A nanobody against a DUF4867 domain-containing protein

A leucine on a helix near the target's amino terminus offered this nanobody both a greasy side chain to cover and a backbone to hydrogen-bond with. The target was a DUF4867 domain-containing protein from Bacillota, possibly just one domain of it. All structures and binding effects here were model predictions, and experiments might show otherwise.

Target sequence: MTITKENELKVRDLISPKGSRLAELNKLNPGLNIKDVRENSFIKYGRLIENYDLSVISNYLKEKTEIPERGNTYQPDLAALAGSQIKKDLENDFYGEMPIEIGYCNGKNQHLGALEYHKGAEINIAVTDLILLLGKVQDIENGKYNSENVEAFYLKKGTIVEIYGTTLHFAPCKVEKAGFKCAVILPDQTNLALEKSKNDDFLFAKNKWLLAHPENKRMIEKGAKAAIYGPNIKIEI

Starting nanobody: QVQLVESGGGLVQAGGSLRLSCAASGSIQPILVMGWYRQAPGKQRELVAAINDEGYTIYADSVKGRFTLSRDNAKNTVYLQMNSLKPEDTAVYYCNVPTTRRYWGQGTQVTVSS

The predicted pose of the binder on its target:
Amino acid sequence: MTITKENELKVRDLISPKGSRLAELNKLNPGLNIKDVRENSFIKYGRLIENYDLSVISNYLKEKTEIPERGNTYQPDLAALAGSQIKKDLENDFYGEMPIEIGYCNGKNQHLGALEYHKGAEINIAVTDLILLLGKVQDIENGKYNSENVEAFYLKKGTIVEIYGTTLHFAPCKVEKAGFKCAVILPDQTNLALEKSKNDDFLFAKNKWLLAHPENKRMIEKGAKAAIYGPNIKIEI
Amino acid sequence: QVQLVESGGGLVQAGGSLRLSCAASGSIQPILVMGWYRQAPGKQRELVAAINDEGYTIYADSVKGRFTLSRDNAKNTVYLQMNSLKPEDTAVYYCNVPTTRRYWGQGTQVTVSS
């Protein structure tokens, strides 16, 4: 089925129509080329999860979690959801009988700051609108990552994505003054403190490999490798 | 995977109206863009109308003012209200999702008699 060049341009205008929030964000952030996560460019980083109803998780975050006044709050494993049927369904099907944790990251972050990856997929549920700043581990060269390789994706609330294990990511960025809420589902024990000595400079916590931007002094003081160069991307809202 | 099911086609006299529906199944998340294309015998498939998840629309010049596209995000369903139909509107109408993977319905015949 062929679509004419004119029709392709018209359909592109619908993805970010004049007056939409995405168009406004791109006006405020010239050069970022922020895309809707439902566009083709996202498939190198992950996929939309279209066959699970995760509303139990998103409703819990809406009603029972707060956005902190400053910074971010990360809770890796919510006790309230530990016995839930949705956790069992995700473990038994999506994660192939491997144990998982269901948690969240809520906050007011606006900077790239750092990039991390995990052995195993992460599920994110946008409980509010938010931006993800994403990269690929394949773009780490000589132990360094150029932040100009980051792509920005806008997630409308209700969007559910899988982020592949090779996808560099960090905290979401807010797109509204109130901040963001994001569910985070990972293999069990992710982010727990390491117990053994390590040889990998990026290995930061159990199942967490982390590259920090030099401007993220707090993470560097905690032992993160300063390995990102280029701008510390900031999302203007 | 996403499946598209069109309905509402048929035979109508010039000046009449039809309402086409396209329901997308296989996804619980709102689809970013849904649209209608049509193909008359011997012609290329052309855009009729498309709508995004926020209700922004575009229309082909030949249907502006006569056709109205709307959607129900909770049902992932779009509706094409076709008024003041002309014989030139005779075509197979296809529902389409032109995002990461192009999905097409099987089409529904609209025939406008003079």

Numbering runs sequentially along each chain and follows no antibody scheme. The leucine was target L14, met by binder V33, N52 and I58. The binder's CDR1 reached the target's E50 loop and the strand around I160, while CDR2 carried acids toward target K156. Each candidate was made by mutating the binder and was compared with the template, the best design up to that point.

The first candidate carried Y56→F in CDR2, where the tyrosine had rested against target P17. The predicted result for binding was a gain over the template. The phenylalanine touched target G19 and S20 as well as P17, although CDR1 lost its hydrogen bonds to target E50. Shedding the hydroxyl probably let the ring settle more comfortably against this loop. The candidate became the template.

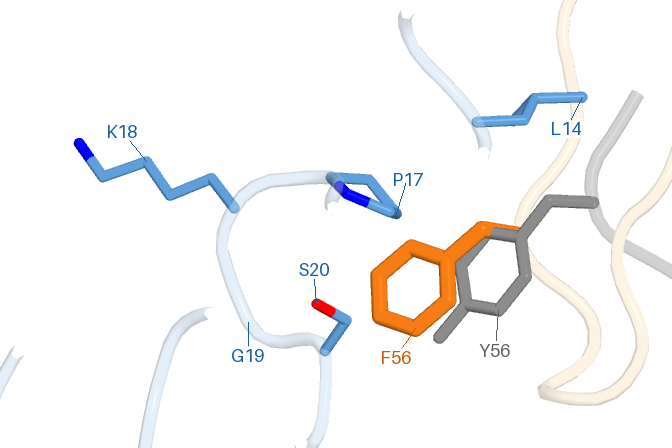
Y56→F beside target L14 and P17 to S20, with the old side chain gray, the new one orange and target residues blue. Here and below, any dashes link polar atoms that lie close in one sampled model; the text follows the consensus of the predictions, so the two can differ.

Next came P30→Q, N52→H and F56→L. In CDR1, P30 had lain against target G158 and T159, its backbone hydrogen-bonded to target R38. N52 in CDR2 had bonded to the backbone of target L14, and F56 had covered the P17 loop. Together the mutations weakened predicted binding greatly. No reliable bound arrangement emerged, so none could be blamed individually. The template stayed.

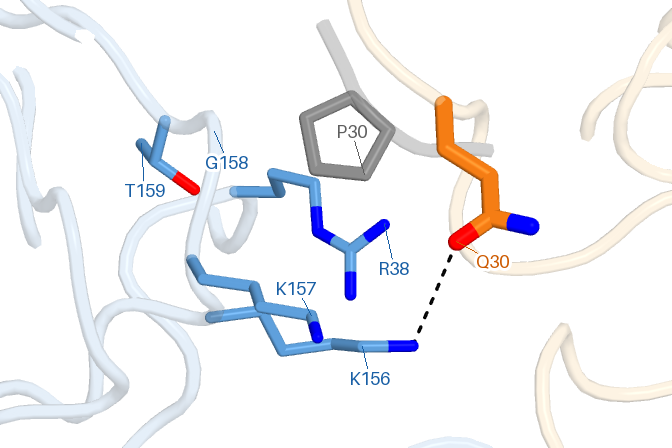
P30→Q near target R38 and K156 to T159.

R102→Y replaced a CDR3 arginine that touched target I3 and formed a salt bridge with target E8. Relative to the template, it made a roughly equivalent binder in the prediction. The tyrosine still met I3 and offered E8 a hydrogen bond, suggesting that a positive charge was unnecessary here. It was not adopted.

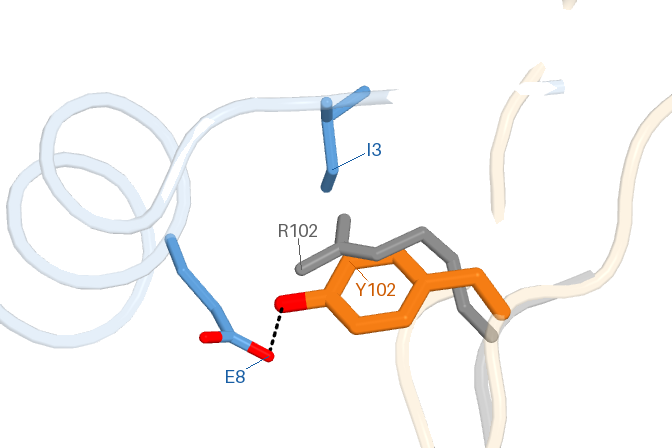
R102→Y with target I3 and E8.

N52→F, D53→H and I58→D all fell in CDR2. N52 had bonded to the target's L14 backbone, binder D53 had paired with target K156, and I58 had leaned on target K10, V11 and L14. The set was predicted to leave a much poorer binder than the template and was dropped. The complex could not be modelled with confidence. Plausibly it was costly to remove a hydrogen-bond donor and an acid while putting a charge against a largely nonpolar patch.

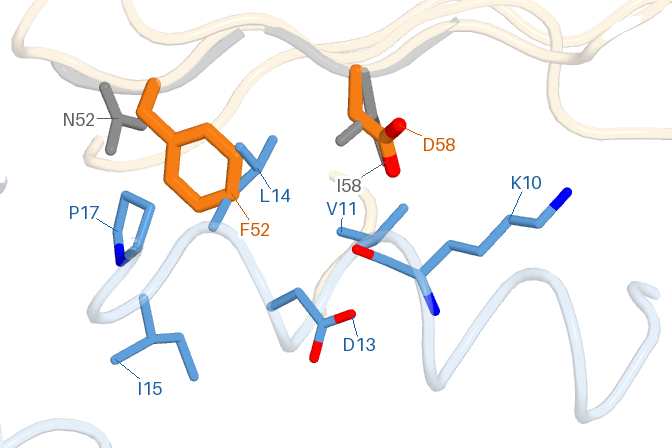
I58→D and N52→F, laid onto the template's pose, near target K10, V11, L14 and I15.

I51→F enlarged a CDR2 residue that only grazed target L14. This candidate underperformed the template in predicted binding and was set aside. The ring scarcely reached L14 either, while binder I28 lost touch with target E50, Y52 and D53. The extra bulk may have acted indirectly, by rearranging the binder's loops.

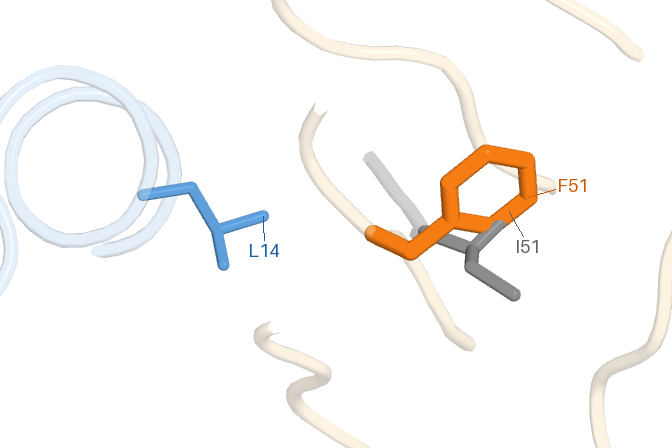
I51→F near target L14, with the old binder laid onto the new pose.

L32→P and I51→L were then combined. L32 in CDR1 had touched target I15 and R38, whereas I51 lay at the fringe of target L14. Versus the template, this was predicted to be by far the weaker binder. It had no dependable placement on the target. Proline restricts the backbone and may have distorted CDR1, but it was not tested alone. Neither mutation was kept.

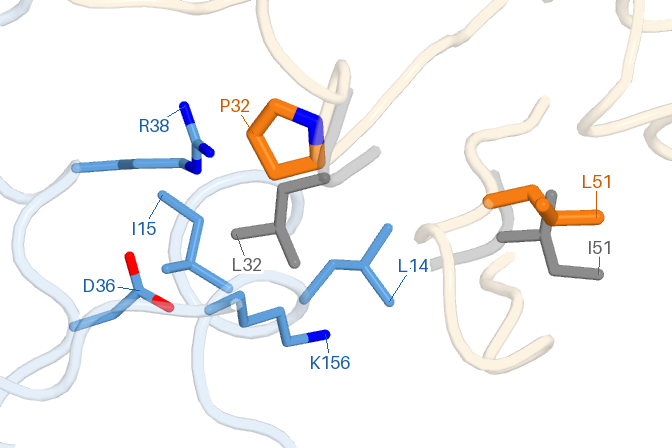
L32→P and I51→L near target L14, I15 and R38.

Another candidate joined Q29→F, E54→D and F56→K. Q29 in CDR1 had hydrogen-bonded to the backbone of target I49 and I160. E54 had touched target S20, bonded to the R21 backbone and paired with K156, and F56 had covered the P17 loop. The computed result was a loss relative to the template, which was retained. F29 made broad contact but could not replace the glutamine's hydrogen bonds. The shorter D54 kept only the salt bridge, and K56 met P17 and the K18 backbone but left G19 and S20. Any of these losses might have mattered.

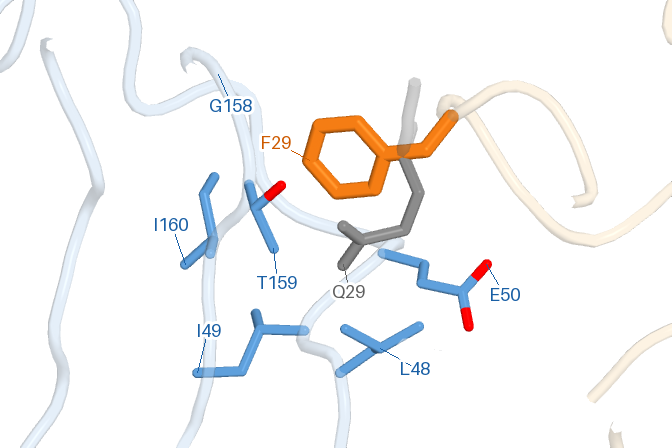
Q29→F among target L48 to E50 and G158 to I160.

L32→G and E54→L removed the leucine beside target I15 and R38 and the glutamate that reached target S20, R21 and K156. The pair sharply weakened predicted binding and was discarded. No trustworthy complex was obtained. Glycine would leave a gap and leucine cannot form the acid's polar interactions, so either could have been responsible.

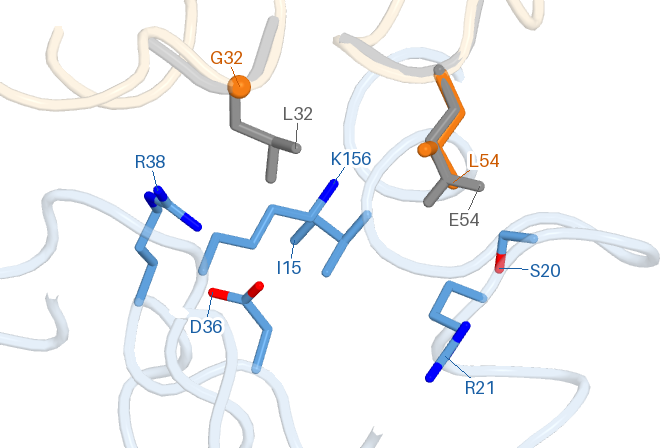
E54→L and L32→G, laid onto the template's pose, near target I15, S20, R21, R38 and K156.

L32→I, A50→I and R101→P spanned all three CDRs. L32 had met target I15 and R38, A50 had barely reached target V11 and L14, and R101 had no lasting partner. Relative to the template, they made a better binder in the prediction. I32 kept only R38 and P101 stayed clear of the target, while I50 reached K10, V11 and L14, as binder L47 withdrew from the first two. Filling space against the helix was a plausible reason, though no mutation was isolated. All three entered the template.

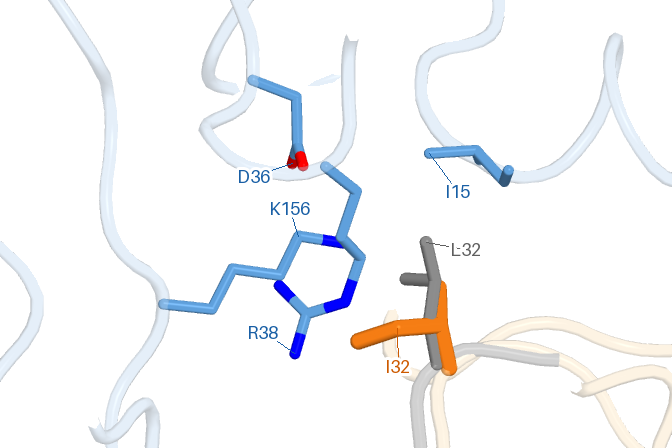
L32→I near target I15, D36, R38 and K156.

N52→S, E54→R and F56→N altered the CDR2 residues facing, respectively, target L14, the S20, R21 and K156 group, and the P17 loop. They were predicted to leave a far poorer binder than the template. The nanobody shifted on the target, S52 lost the backbone hydrogen bond, and N56 left the loop. R54 sat close to the positive K156, where repulsion probably added to the damage. The template was unchanged.

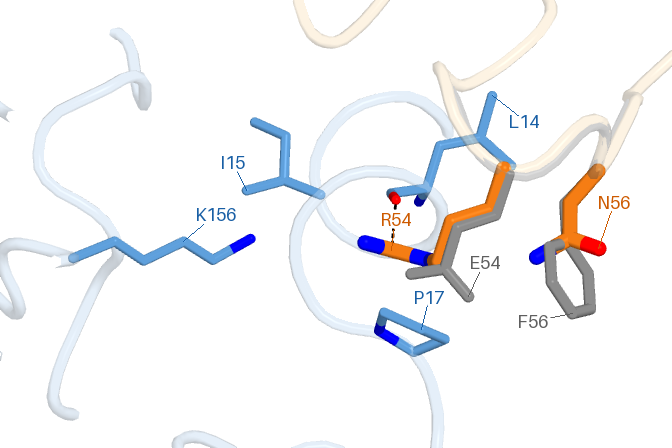
E54→R and F56→N near target L14, P17 and K156, with the old binder laid onto the new pose.

T99→G and R102→G both trimmed CDR3. T99 had no steady partner, while R102 touched target I3 and paired with E8. This candidate outperformed the template in predicted binding and replaced it. Neither glycine held a contact, and the salt bridge from binder E54 to target K156 also disappeared, so the contacts did not explain the gain. Glycine's backbone freedom may have eased the loop into a better shape.

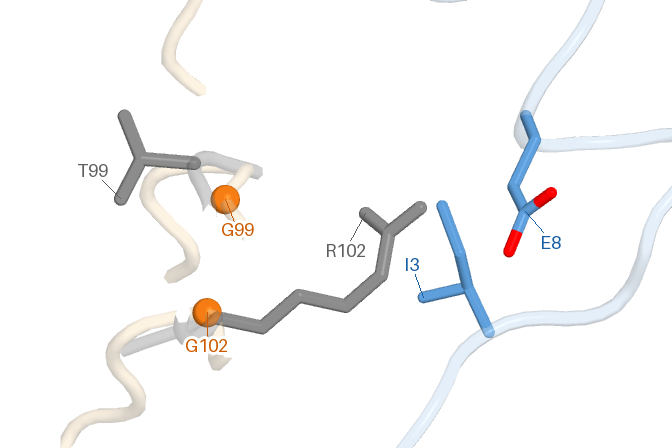
R102→G and T99→G near target I3 and E8.

I51→G and F56→G stripped two CDR2 side chains, one skimming target L14 and the other lying over the P17 loop. Versus the template, this was probably a much weaker binder, and it was not kept. Its position on the target was unresolved. Losing both side chains may have uncovered the target loop and loosened CDR2 itself.

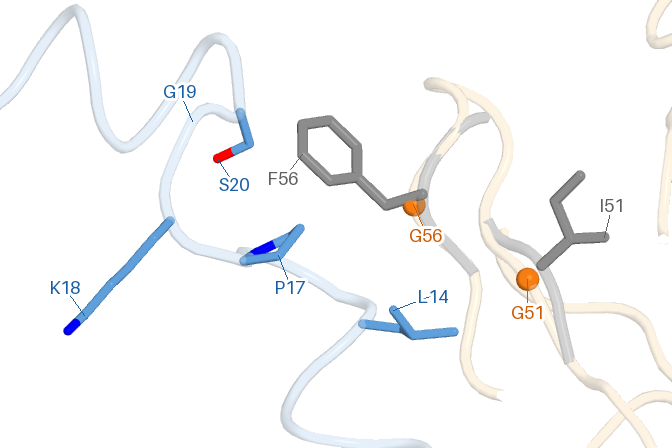
F56→G and I51→G, laid onto the template's pose, near target L14 and P17 to S20.

V33→I, I51→V and F56→Y were conservative mutations. V33 in CDR1 had touched target V11 and L14, I51 had brushed L14, and F56 had met P17, G19 and S20. The predicted result was a large loss relative to the template, which stayed. Yet I33 added target I15, V51 still brushed L14, and Y56 kept the loop contacts while bonding to the G19 backbone. The contacts offered no explanation. The tyrosine's return agreed in direction with the first candidate, but could not be separated from the other mutations.

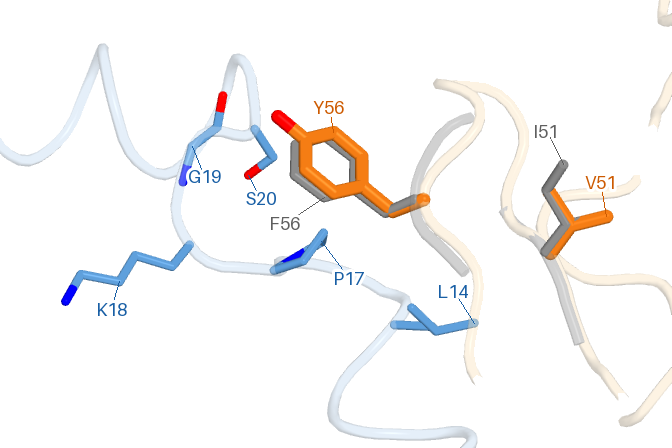
F56→Y and I51→V near target L14 and P17 to S20.

F56→L was then tried alone, replacing the ring over target P17, G19 and S20. It weakened predicted binding and was not adopted. The leucine touched L14 and P17 but missed G19 and S20, and binder E54 lost its hold on target S20 and R21. Being nonpolar was apparently not enough without the ring's reach and flat shape.

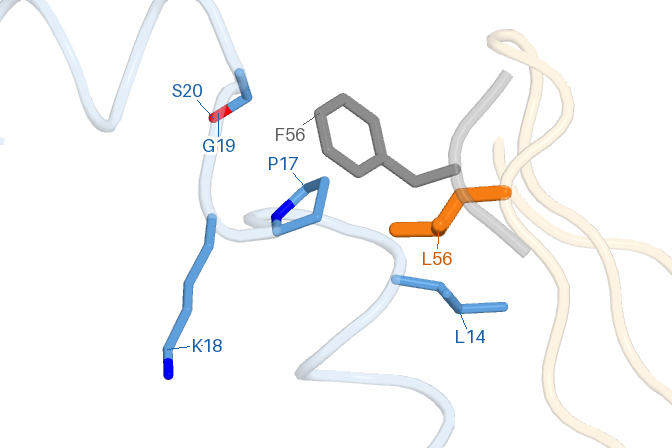
F56→L beside target L14 and P17 to S20.

I50→Y put a ring where the isoleucine met target K10, V11 and L14. Relative to the template, it made an approximately equivalent binder in the prediction. The tyrosine touched only V11, but binder V33 gained target I15 and E54 regained its salt bridge with target K156. These adjustments may have offset the losses. The template kept its isoleucine.

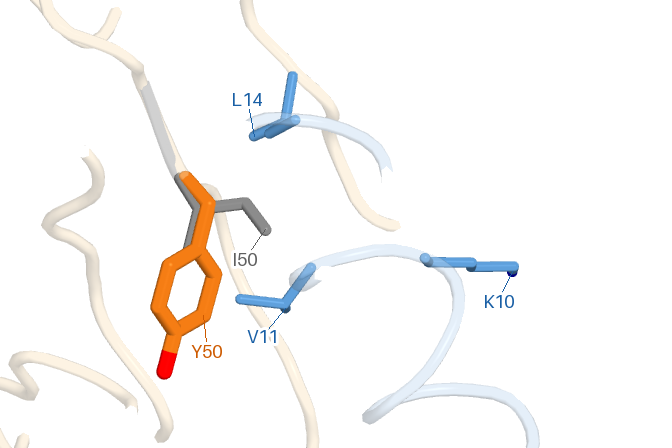
I50→Y with target K10, V11 and L14.

F56→K by itself exchanged the ring on the target's P17 loop for a flexible, charged chain. It was predicted to leave a much poorer binder than the template and was rejected. The lysine retained only P17, and binder V33 slipped from target V11. It probably covered the loop poorly, and its charge may have been unwelcome near target K18. The earlier candidate containing K56 had lost less, but with other mutations and against another template.

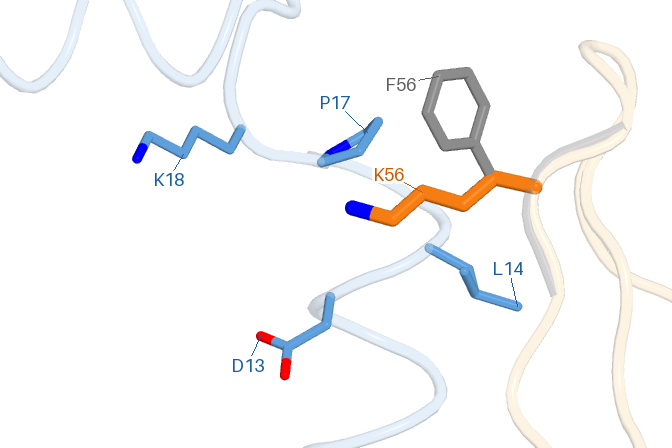
F56→K near target D13, L14, P17 and K18, with the old binder laid onto the new pose.

The best design overall was therefore the template that emerged from the CDR3 glycine pair. It carried L32→I, A50→I, Y56→F, T99→G, R101→P and R102→G, and was predicted to bind far better than the start, with a confidently modelled interface.

Final nanobody: QVQLVESGGGLVQAGGSLRLSCAASGSIQPIIVMGWYRQAPGKQRELVAIINDEGFTIYADSVKGRFTLSRDNAKNTVYLQMNSLKPEDTAVYYCNVPGTPGYWGQGTQVTVSS

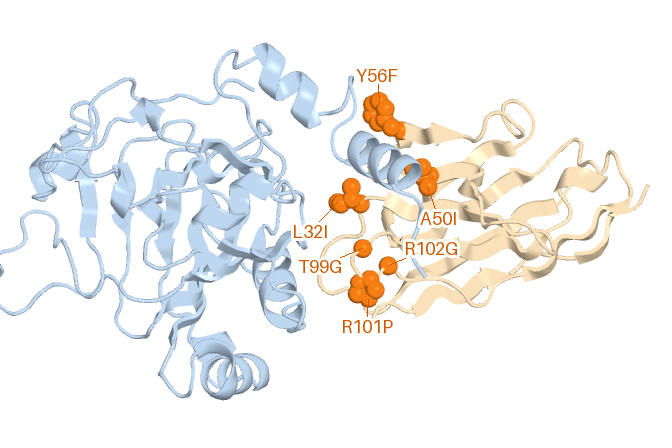
The whole final complex, with the target pale blue, the binder pale orange and side chains that differ from the start as orange spheres.

The predictions favored nonpolar cover for target K10, V11 and L14, supplied by binder V33, I50, I58 and P98, with tyrosine also tolerated at 50. The clearest preference was for phenylalanine at binder 56 over target P17, G19 and S20, where tyrosine, leucine and lysine each did worse as a lone difference. The favored design also kept binder Q29 and N52 as hydrogen-bond partners for the target backbone, acids at 53 and 54 beside target K156 and R21, P30 against the target strand, and an aliphatic residue at 32 against target R38. These were changed only in combinations, so their individual worth remained uncertain. Framework Y37, R45 and W104 covered target M1 and I3 but were never varied, and CDR3 needed no salt bridge to target E8. The predictions argued against a bulky ring at binder 51 and a charge at 56 and, more tentatively, against a positive residue facing target K156, an acid at binder 58, and proline or glycine at 32.